Substitutions in a minibinder against a bacterial DUF1330 protein

A tryptophan on a helix, with charged residues to one side and nonpolar strand residues to the other, marks the site on this target, a bacterial DUF1330 domain-containing protein. All structures and binding outcomes here are computed rather than measured.

Target sequence: MSAYLISLCRQVSDRERLEDCWANVAPAFKGVQAKPLVAYTPFEVLEGDGNFQGVVLFEFSSMEEARRWYNSAAYQEVKKLREGAADFDLLLVDGGVVSAAVQQMPQSHKG

Starting binder, 85 residues: GEEAREKLVAEISSYIRRYPDFADLIMRSEEMMRSFVERKYRKSGLSAEEFREMVREVLDANGIDPEDRERFMAVVDRVFERLAQ

In silico complex, binder last:
């Protein structure tokens, strides 16, 4: 049931605008069922090129909650602060699949 | 000045109260702490000494334990060392 936002920041062209986003993002989570777990803490690249300058990990109560947040006016306004300031890969990941994969969802495509 | 310092203390204390999970996240990330400190300082109009006193006041007012206080103040010192270079 939990969902996860993973953000991988690769190239930073304007650090100041990226940091503006960091400074203003908390209000966009008001009333959102989410927990900020990791933001730009040290990490190690164990395999691959690992061409990232920062990692963010947030937990949401569900994929629906995560999508509602991403599409919210509040978050979309904050996102404008960082447009063009850095290259990101943003992912939403359904965290329940590990447990559901063990149980095998009866009505969905298998595999 | 003194008025600017008092307003910053109130502003940051309000943030900690309203967004405790994000305040905790910042305290666990040296990169986020550095960014927060540097940005607040640049907009403050305070001297380095005045800003350091302001940070101590915020930490005291919000009951931050001694180990976290020391860690945060070390970040403040490192920011000022970097800006002096």
């Amino acid at each position: 049931m939990s969902a996860y936002l993973i953000s991988l920041c690769r190239q930073v062209s304007d650090r100041e605008r990226l940091e503006d986003c960091w400074a203003n993002v908390a209000p966009a989570f008001k009333g959102v069922q989410a927990k900020p777990l990791v933001a730009y803490t040290p990490f190690e690249v164990l395999e691959g090129d690992g061409n990232f300058q920062g990692v963010v990990l947030f937990e949401f109560s569900s994929m629906e909650e995560a999508r509602r947040w991403y599409n919210s006016a509040a978050y979309q306004e904050v996102k404008k602060l960082r447009e063009g300031a850095a290259d990101f890969d943003l992912l939403l990941v359904d965290g329940g699949v590990v447990s559901a994969a063990v149980q095998q969802m009866p009505q969905s495509h298998k595999g | 000045g003194e008025e600017a310092r008092e307003k910053l203390v109130a502003e940051i204390s309000s943030y900690i109260r309203r967004y405790p999970d994000f305040a905790d996240l910042i305290m666990r990330s040296e990169e986020m702490m550095r960014s927060f400190v540097e940005r607040k300082y640049r907009k403050s109009g305070l001297s380095a000494e005045e800003f350091r006193e302001m940070v101590r006041e915020v930490l005291d007012a919000n009951g931050i334990d001694p180990e976290d206080r020391e860690r945060f103040m070390a970040v403040v010192d490192r920011v000022f060392e970097r800006l002096a270079q």

Each candidate makes substitutions in the template, meaning the best binder so far. Residues belong to the binder unless marked as the target's.

1. Would F22Y with R39L be a predicted step backward for this binder? Result: Yes, a large one. In the template, F22 on helix 2 nestles against target V25, A26, F29, P36 and F58, while R39 on helix 3 forms a salt bridge with target D20. The candidate has no reliable modelled placement. A hydroxyl may suit that nonpolar patch poorly, but either substitution could be responsible.

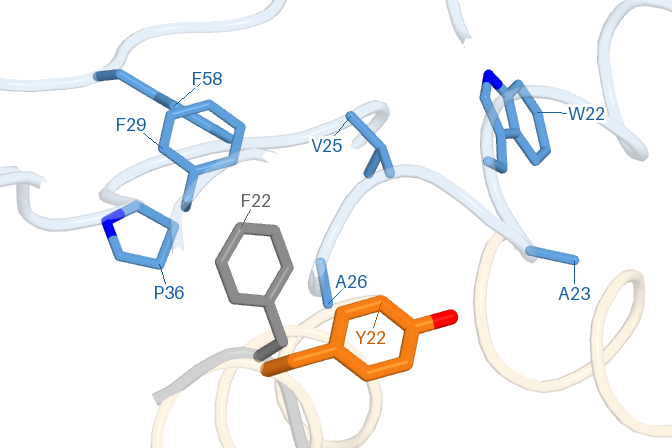
F22Y, overlaid on the template's pose near target V25, A26, F29, P36 and F58, with the old side chain gray, the new one orange and target residues blue. These views use one predicted model apiece and draw its polar contacts as dashes; the text goes by what most predictions agree on, which may be fewer bonds.

2. Is the candidate with Y19A and S35D predicted to bind more strongly or more weakly than the template? Result: Far more weakly. Loop residue Y19 rests on target A26 and P27, and S35 on helix 3 hydrogen-bonds to target E19. No dependable complex emerges for the candidate. Lost ring packing and repulsion between D35 and target E19 are both plausible causes.

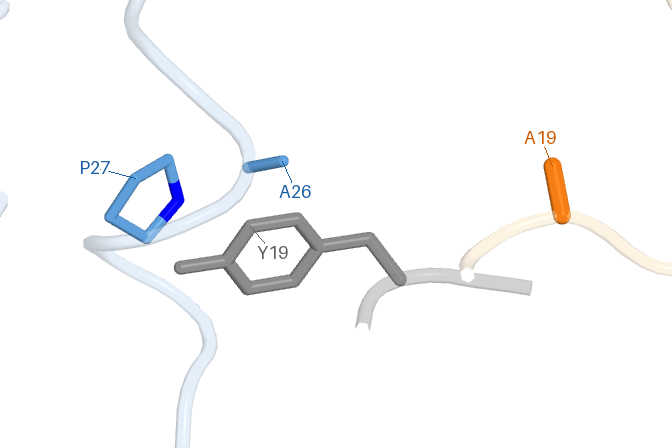
Y19A, overlaid on the template's pose beside target A26 and P27.

3. Which word fits predicted binding with F22A and R28K, stronger or weaker? Result: Weaker, by a wide margin. The template's F22 fills the nonpolar patch, and R28, also on helix 2, hydrogen-bonds to the backbone of target L37. The candidate cannot be placed with confidence. Lysine keeps the charge, so removing the ring seems the likelier cause.

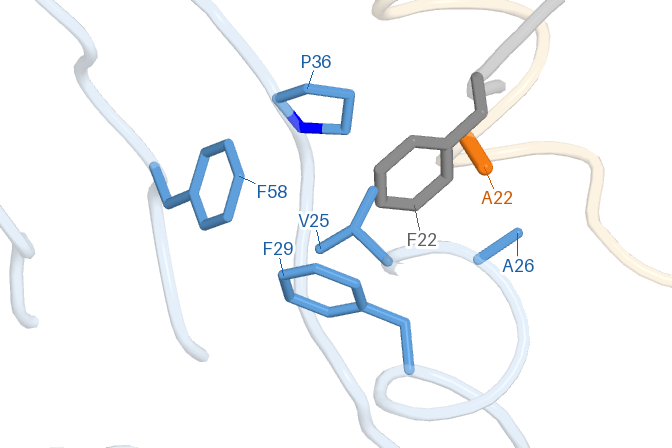
F22A with target V25, A26, F29, P36 and F58.

4. In what direction, if any, would E38S with R39Y move predicted binding? Result: Upward, and this becomes the template. On helix 3, E38 has no lasting contact, whereas S38 hydrogen-bonds to target E19. Y39 gives up the salt bridge but lies against target D20 and A23 and hydrogen-bonds to target N24. Elsewhere, L25 reaches target F58 and R42 reaches target E16, though S35 loses its hydrogen bond. The ring's fit and the removal of an acid near an acidic surface may both help.

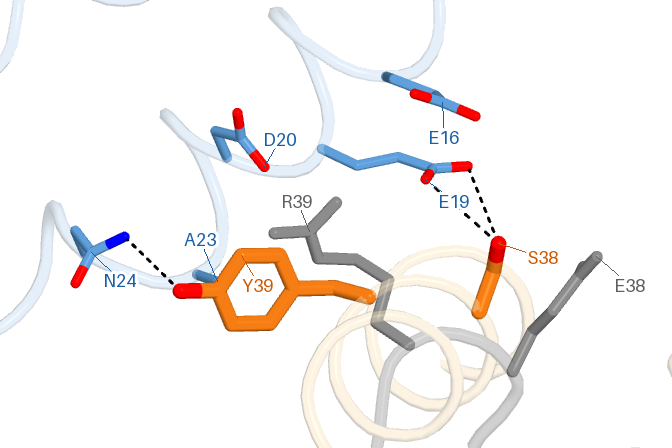
R39Y and E38S with target E16, E19, D20, A23 and N24.

5. Would F22H with E31D set predicted binding back? Result: Yes, it worsens sharply. F22 contacts target A26, F29 and F58, while E31 on helix 3 pairs with target R15 and leans on target Y40. The candidate finds no convincing bound position. Histidine may be too polar for the patch, or aspartate too short to replace glutamate.

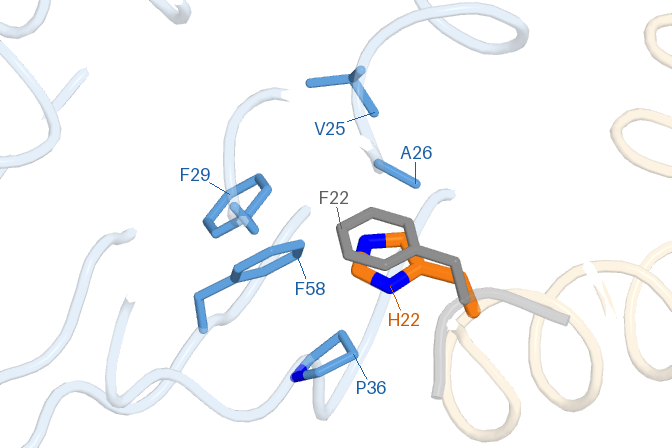
F22H with target V25, A26, F29, P36 and F58.

6. Do R34D and S35G make a stronger or weaker predicted binder than the template? Result: Stronger, and both are carried forward. On helix 3, R34 has no steady partner, but D34 forms a salt bridge with target R15 despite lying near target E19. Glycine, like the serine it replaces, only grazes target E19 and W22, and E31 gains contact with that tryptophan. The charge reversal may help, though its effect cannot be separated from glycine's.

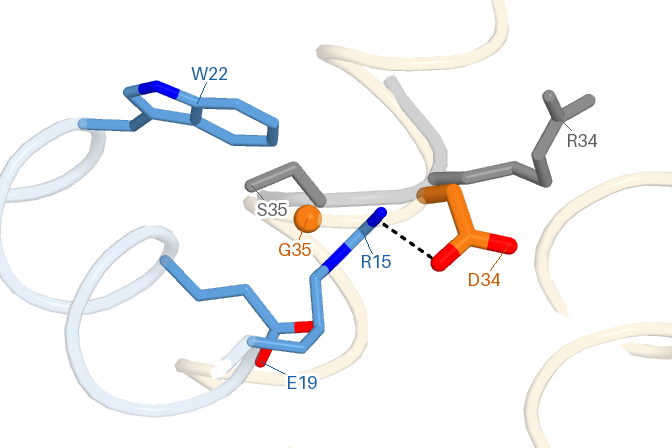
S35G and R34D with target R15, E19 and W22.

7. Stronger or weaker: which describes modelled binding with Y15F and S38V? Result: Much weaker. On helix 1, F15 touches target A26 just as tyrosine does. V38 cannot keep serine's hydrogen bond to target E19, and the bridge from D34 to target R15 also disappears. These modest changes do not clearly explain so large a drop.

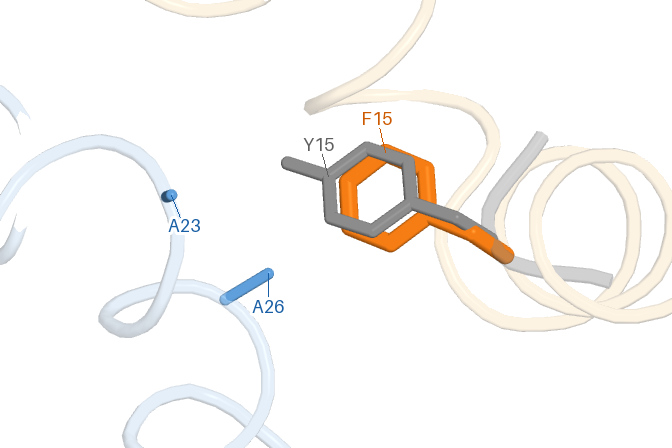
Y15F with target A23 and A26.

8. Which way, if any, would S29L shift predicted binding? Result: Steeply downward. S29, in the loop between helices 2 and 3, hydrogen-bonds to the backbone of target A39 and Y40. With leucine, no trustworthy complex is predicted. Its side chain cannot make those bonds, and its bulk probably crowds this close approach.

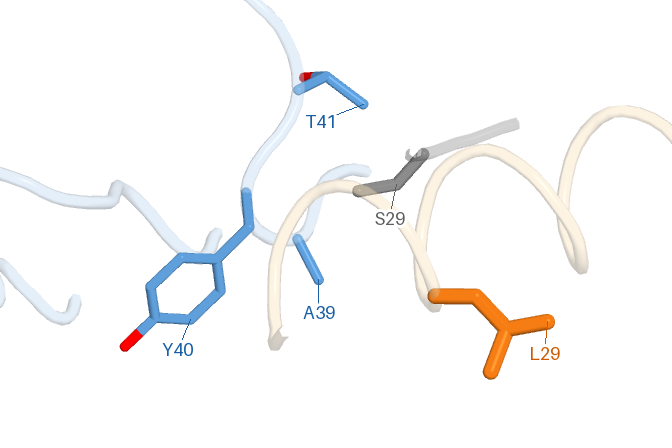
S29L, overlaid on the template's pose beside target A39, Y40 and T41.

9. Would R28K with D34E be a step backward in predicted binding? Result: No, more like standing still, and the template stays. K28 loses arginine's hydrogen bond to target L37 and merely brushes target T41. E34 keeps only faint contact with target R15 in place of the salt bridge. Neither lost interaction appears essential.

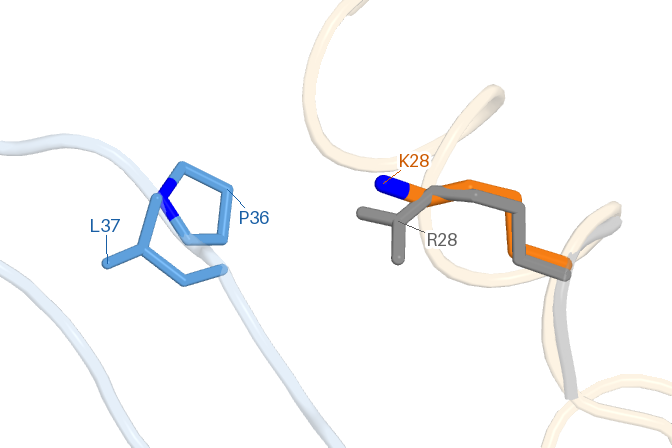
R28K with target P36 and L37.

10. Is the candidate with L25K and R42W expected to be a stronger or weaker binder than the template? Result: Far weaker. L25 on helix 2 sits against target P36, V38, A39 and F58, while R42 on helix 3 forms salt bridges with target E16, E19 and D20. The candidate's placement is unreliable. Burying a charge and depriving the acids of their partner could each be costly.

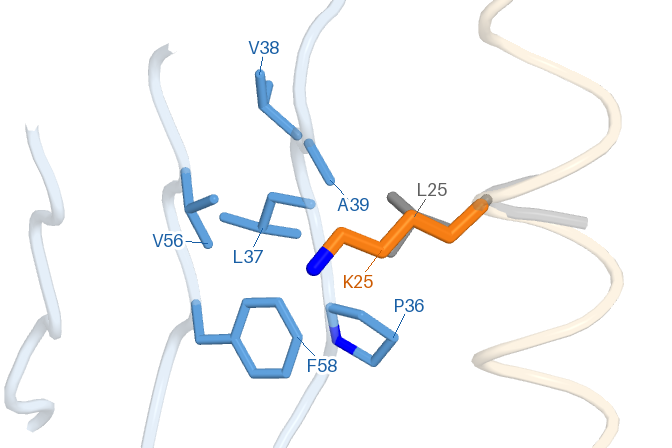
L25K, overlaid on the template's pose near target P36, V38, A39 and F58.

11. Which word suits computed binding with S29N and Y39R, stronger or weaker? Result: Weaker, greatly so. N29 keeps the backbone bonds to target A39 and Y40, and R39 trades the hydrogen bond with target N24 for a salt bridge with target D20. Meanwhile L25, R28 and E31 lose contact with target F58, L37 and Y40, respectively. The larger asparagine may nudge its neighbours away, or losing the ring may matter more.

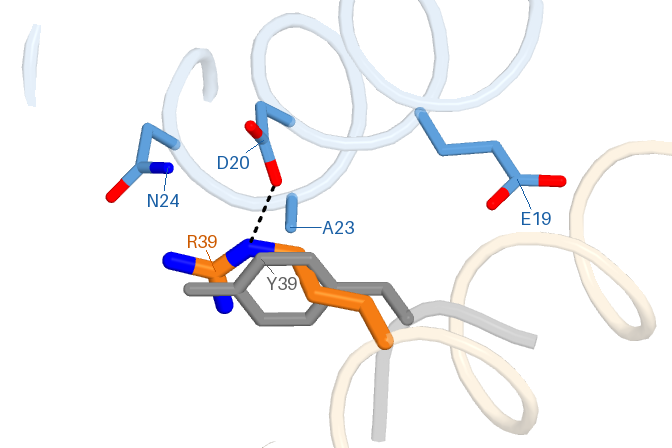
Y39R with target E19, D20, A23 and N24.

12. In what direction, if any, would E31F with I64F move modelled binding? Result: Far downward. F31 lies against target R15, W22 and Y40 but cannot form glutamate's salt bridge with that arginine. Loop position 64 makes no steady target contact before or after. The lost charge pair is a likely cause, although F64 might disturb the binder's own fold.

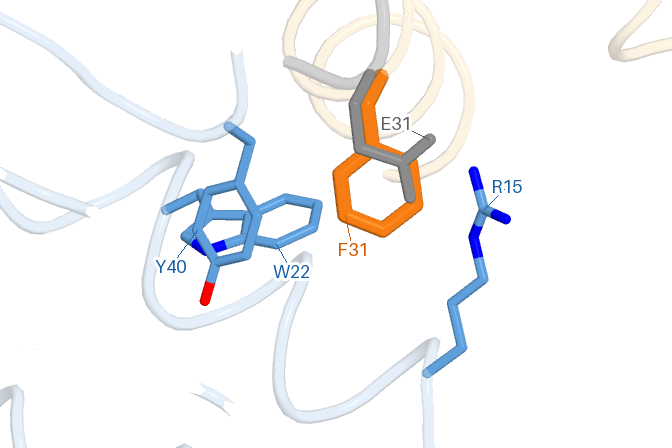
E31F with target R15, W22 and Y40.

13. Would E31L with M32H be a predicted step backward? Result: Yes, binding worsens greatly in the model. L31 keeps contact with target W22 and Y40 but loses the bridge to target R15. Next door, H32 retains methionine's contacts with target W22, A39 and Y40 and adds a hydrogen bond to that alanine's backbone, while L25 slips off target F58. The acid at 31 again seems valuable, though it is not changed alone.

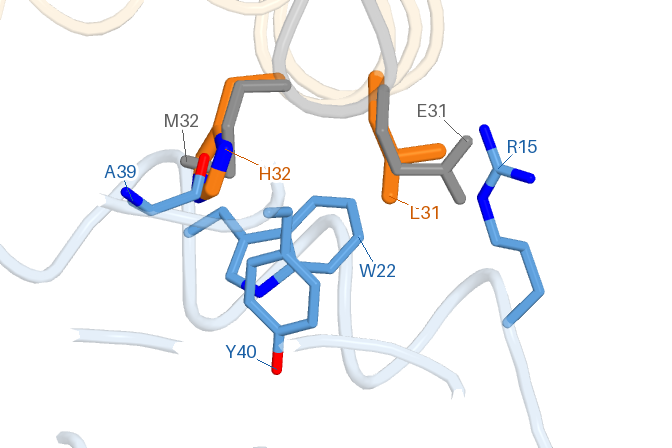
M32H and E31L with target R15, W22, A39 and Y40.

14. Is the Y39H candidate a stronger or weaker predicted binder than the template? Result: Neither, about on par, so tyrosine stays. Histidine also rests on target D20 and A23, and hydrogen-bonds to target D20 instead of N24. Either polar ring appears to serve here.

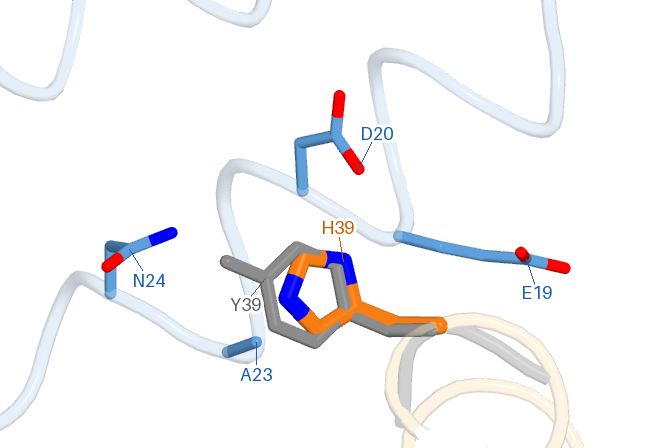
Y39H with target E19, D20, A23 and N24.

15. Stronger or weaker: what is the binding prediction for R82A? Result: Neither; about equal, and the template is kept. R82 on helix 5 only skims target E19, and alanine makes no lasting contact. The hydrogen bond from S38 to target E19 and the bridge from R42 to target E16 also vanish, suggesting that both can be spared.

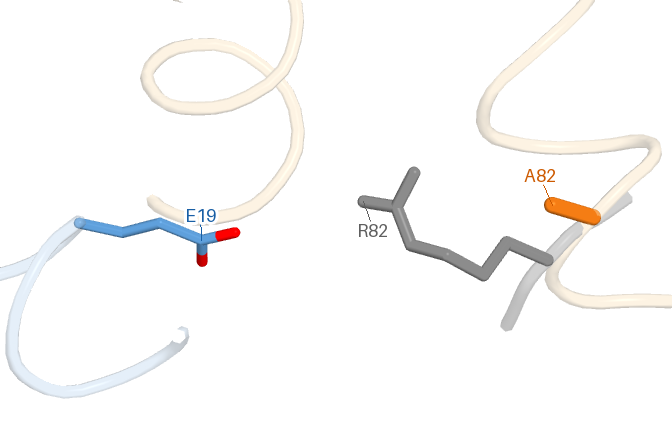
R82A with target E19.

16. Which way, if any, would R42L move expected binding? Result: Sharply downward. Arginine pairs with target E16, E19 and D20, whereas leucine holds no steady contact, and S38 also loses its bond to target E19. This lone substitution suggests that a long, positive side chain facing the acidic cluster matters greatly.

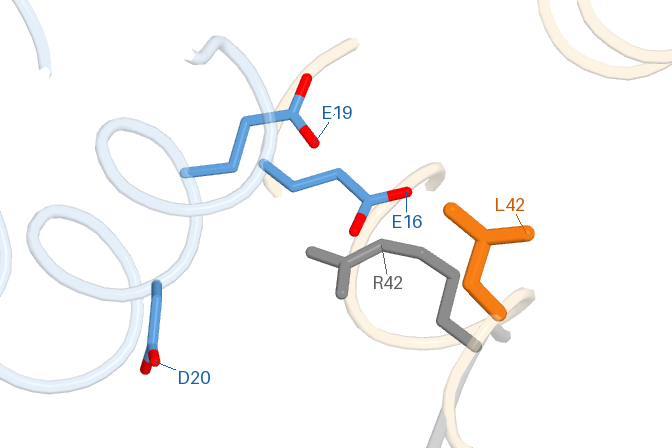
R42L with target E16, E19 and D20.

17. Would G35K be a step backward in predicted binding? Result: No, a step forward, and it joins the template. Where glycine makes only glancing contact, lysine lies along target E19, W22 and Y40. S29, F36 and Y39 gain contact with target T41, W22 and E19, respectively. The added packing apparently outweighs the like charge of nearby target R15, the loss of S38's hydrogen bond and E31's departure from target W22.

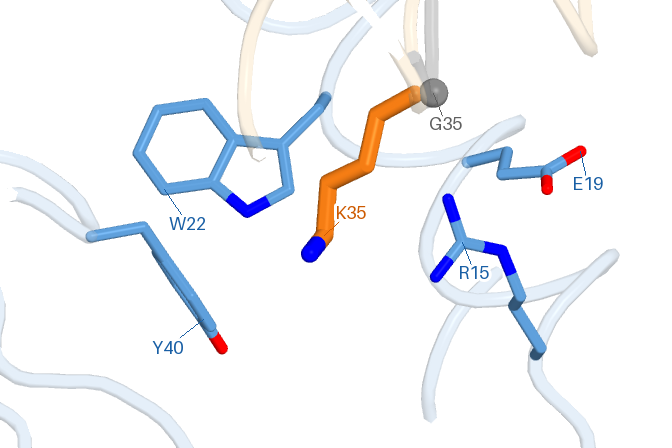
G35K with target R15, E19, W22 and Y40.

18. Is the Y19F candidate predicted to bind more strongly or more weakly than the template? Result: Neither, roughly level, so the template stands. Both rings rest on target A26 and P27, which suggests that the hydroxyl adds little.

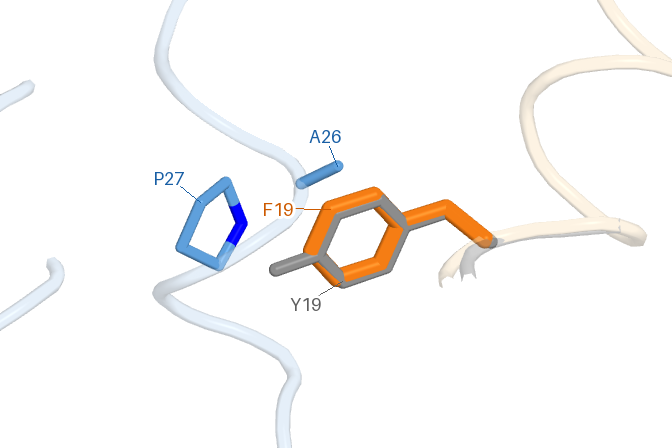
Y19F with target A26 and P27.

The best design carries R34D, S35K, E38S and R39Y, and is predicted to bind far better than the starting binder.

Its sequence: GEEAREKLVAEISSYIRRYPDFADLIMRSEEMMDKFVSYKYRKSGLSAEEFREMVREVLDANGIDPEDRERFMAVVDRVFERLAQ

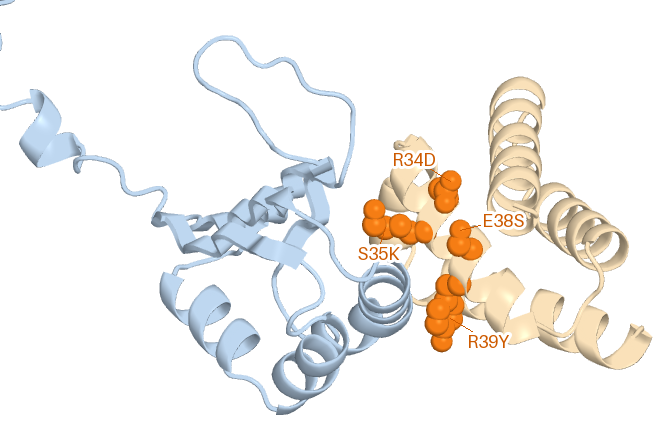
The whole final complex, with the target pale blue, the binder pale orange and side chains that differ from the start as orange spheres.

The predictions favor nonpolar F22 and L25 against the target's patch around F29, P36 and F58, and a small hydrogen-bonding serine at 29 beside the backbone of target A39 and Y40. Along helix 3, they favor glutamate at 31 facing target R15, lysine at 35 lying across target W22, a polar ring at 39, and arginine at 42 facing the target's acids. Either tyrosine or phenylalanine serves at 19, while 28, 34 and 82 tolerate the changes to lysine, glutamate and alanine, respectively.

The clearest things to avoid are leucine at 29 or 42, each tested alone. Paired substitutions argue, less directly, against shrinking or adding polarity to 22, charging 25, placing an acid at 35, and shortening or neutralizing the acid at 31.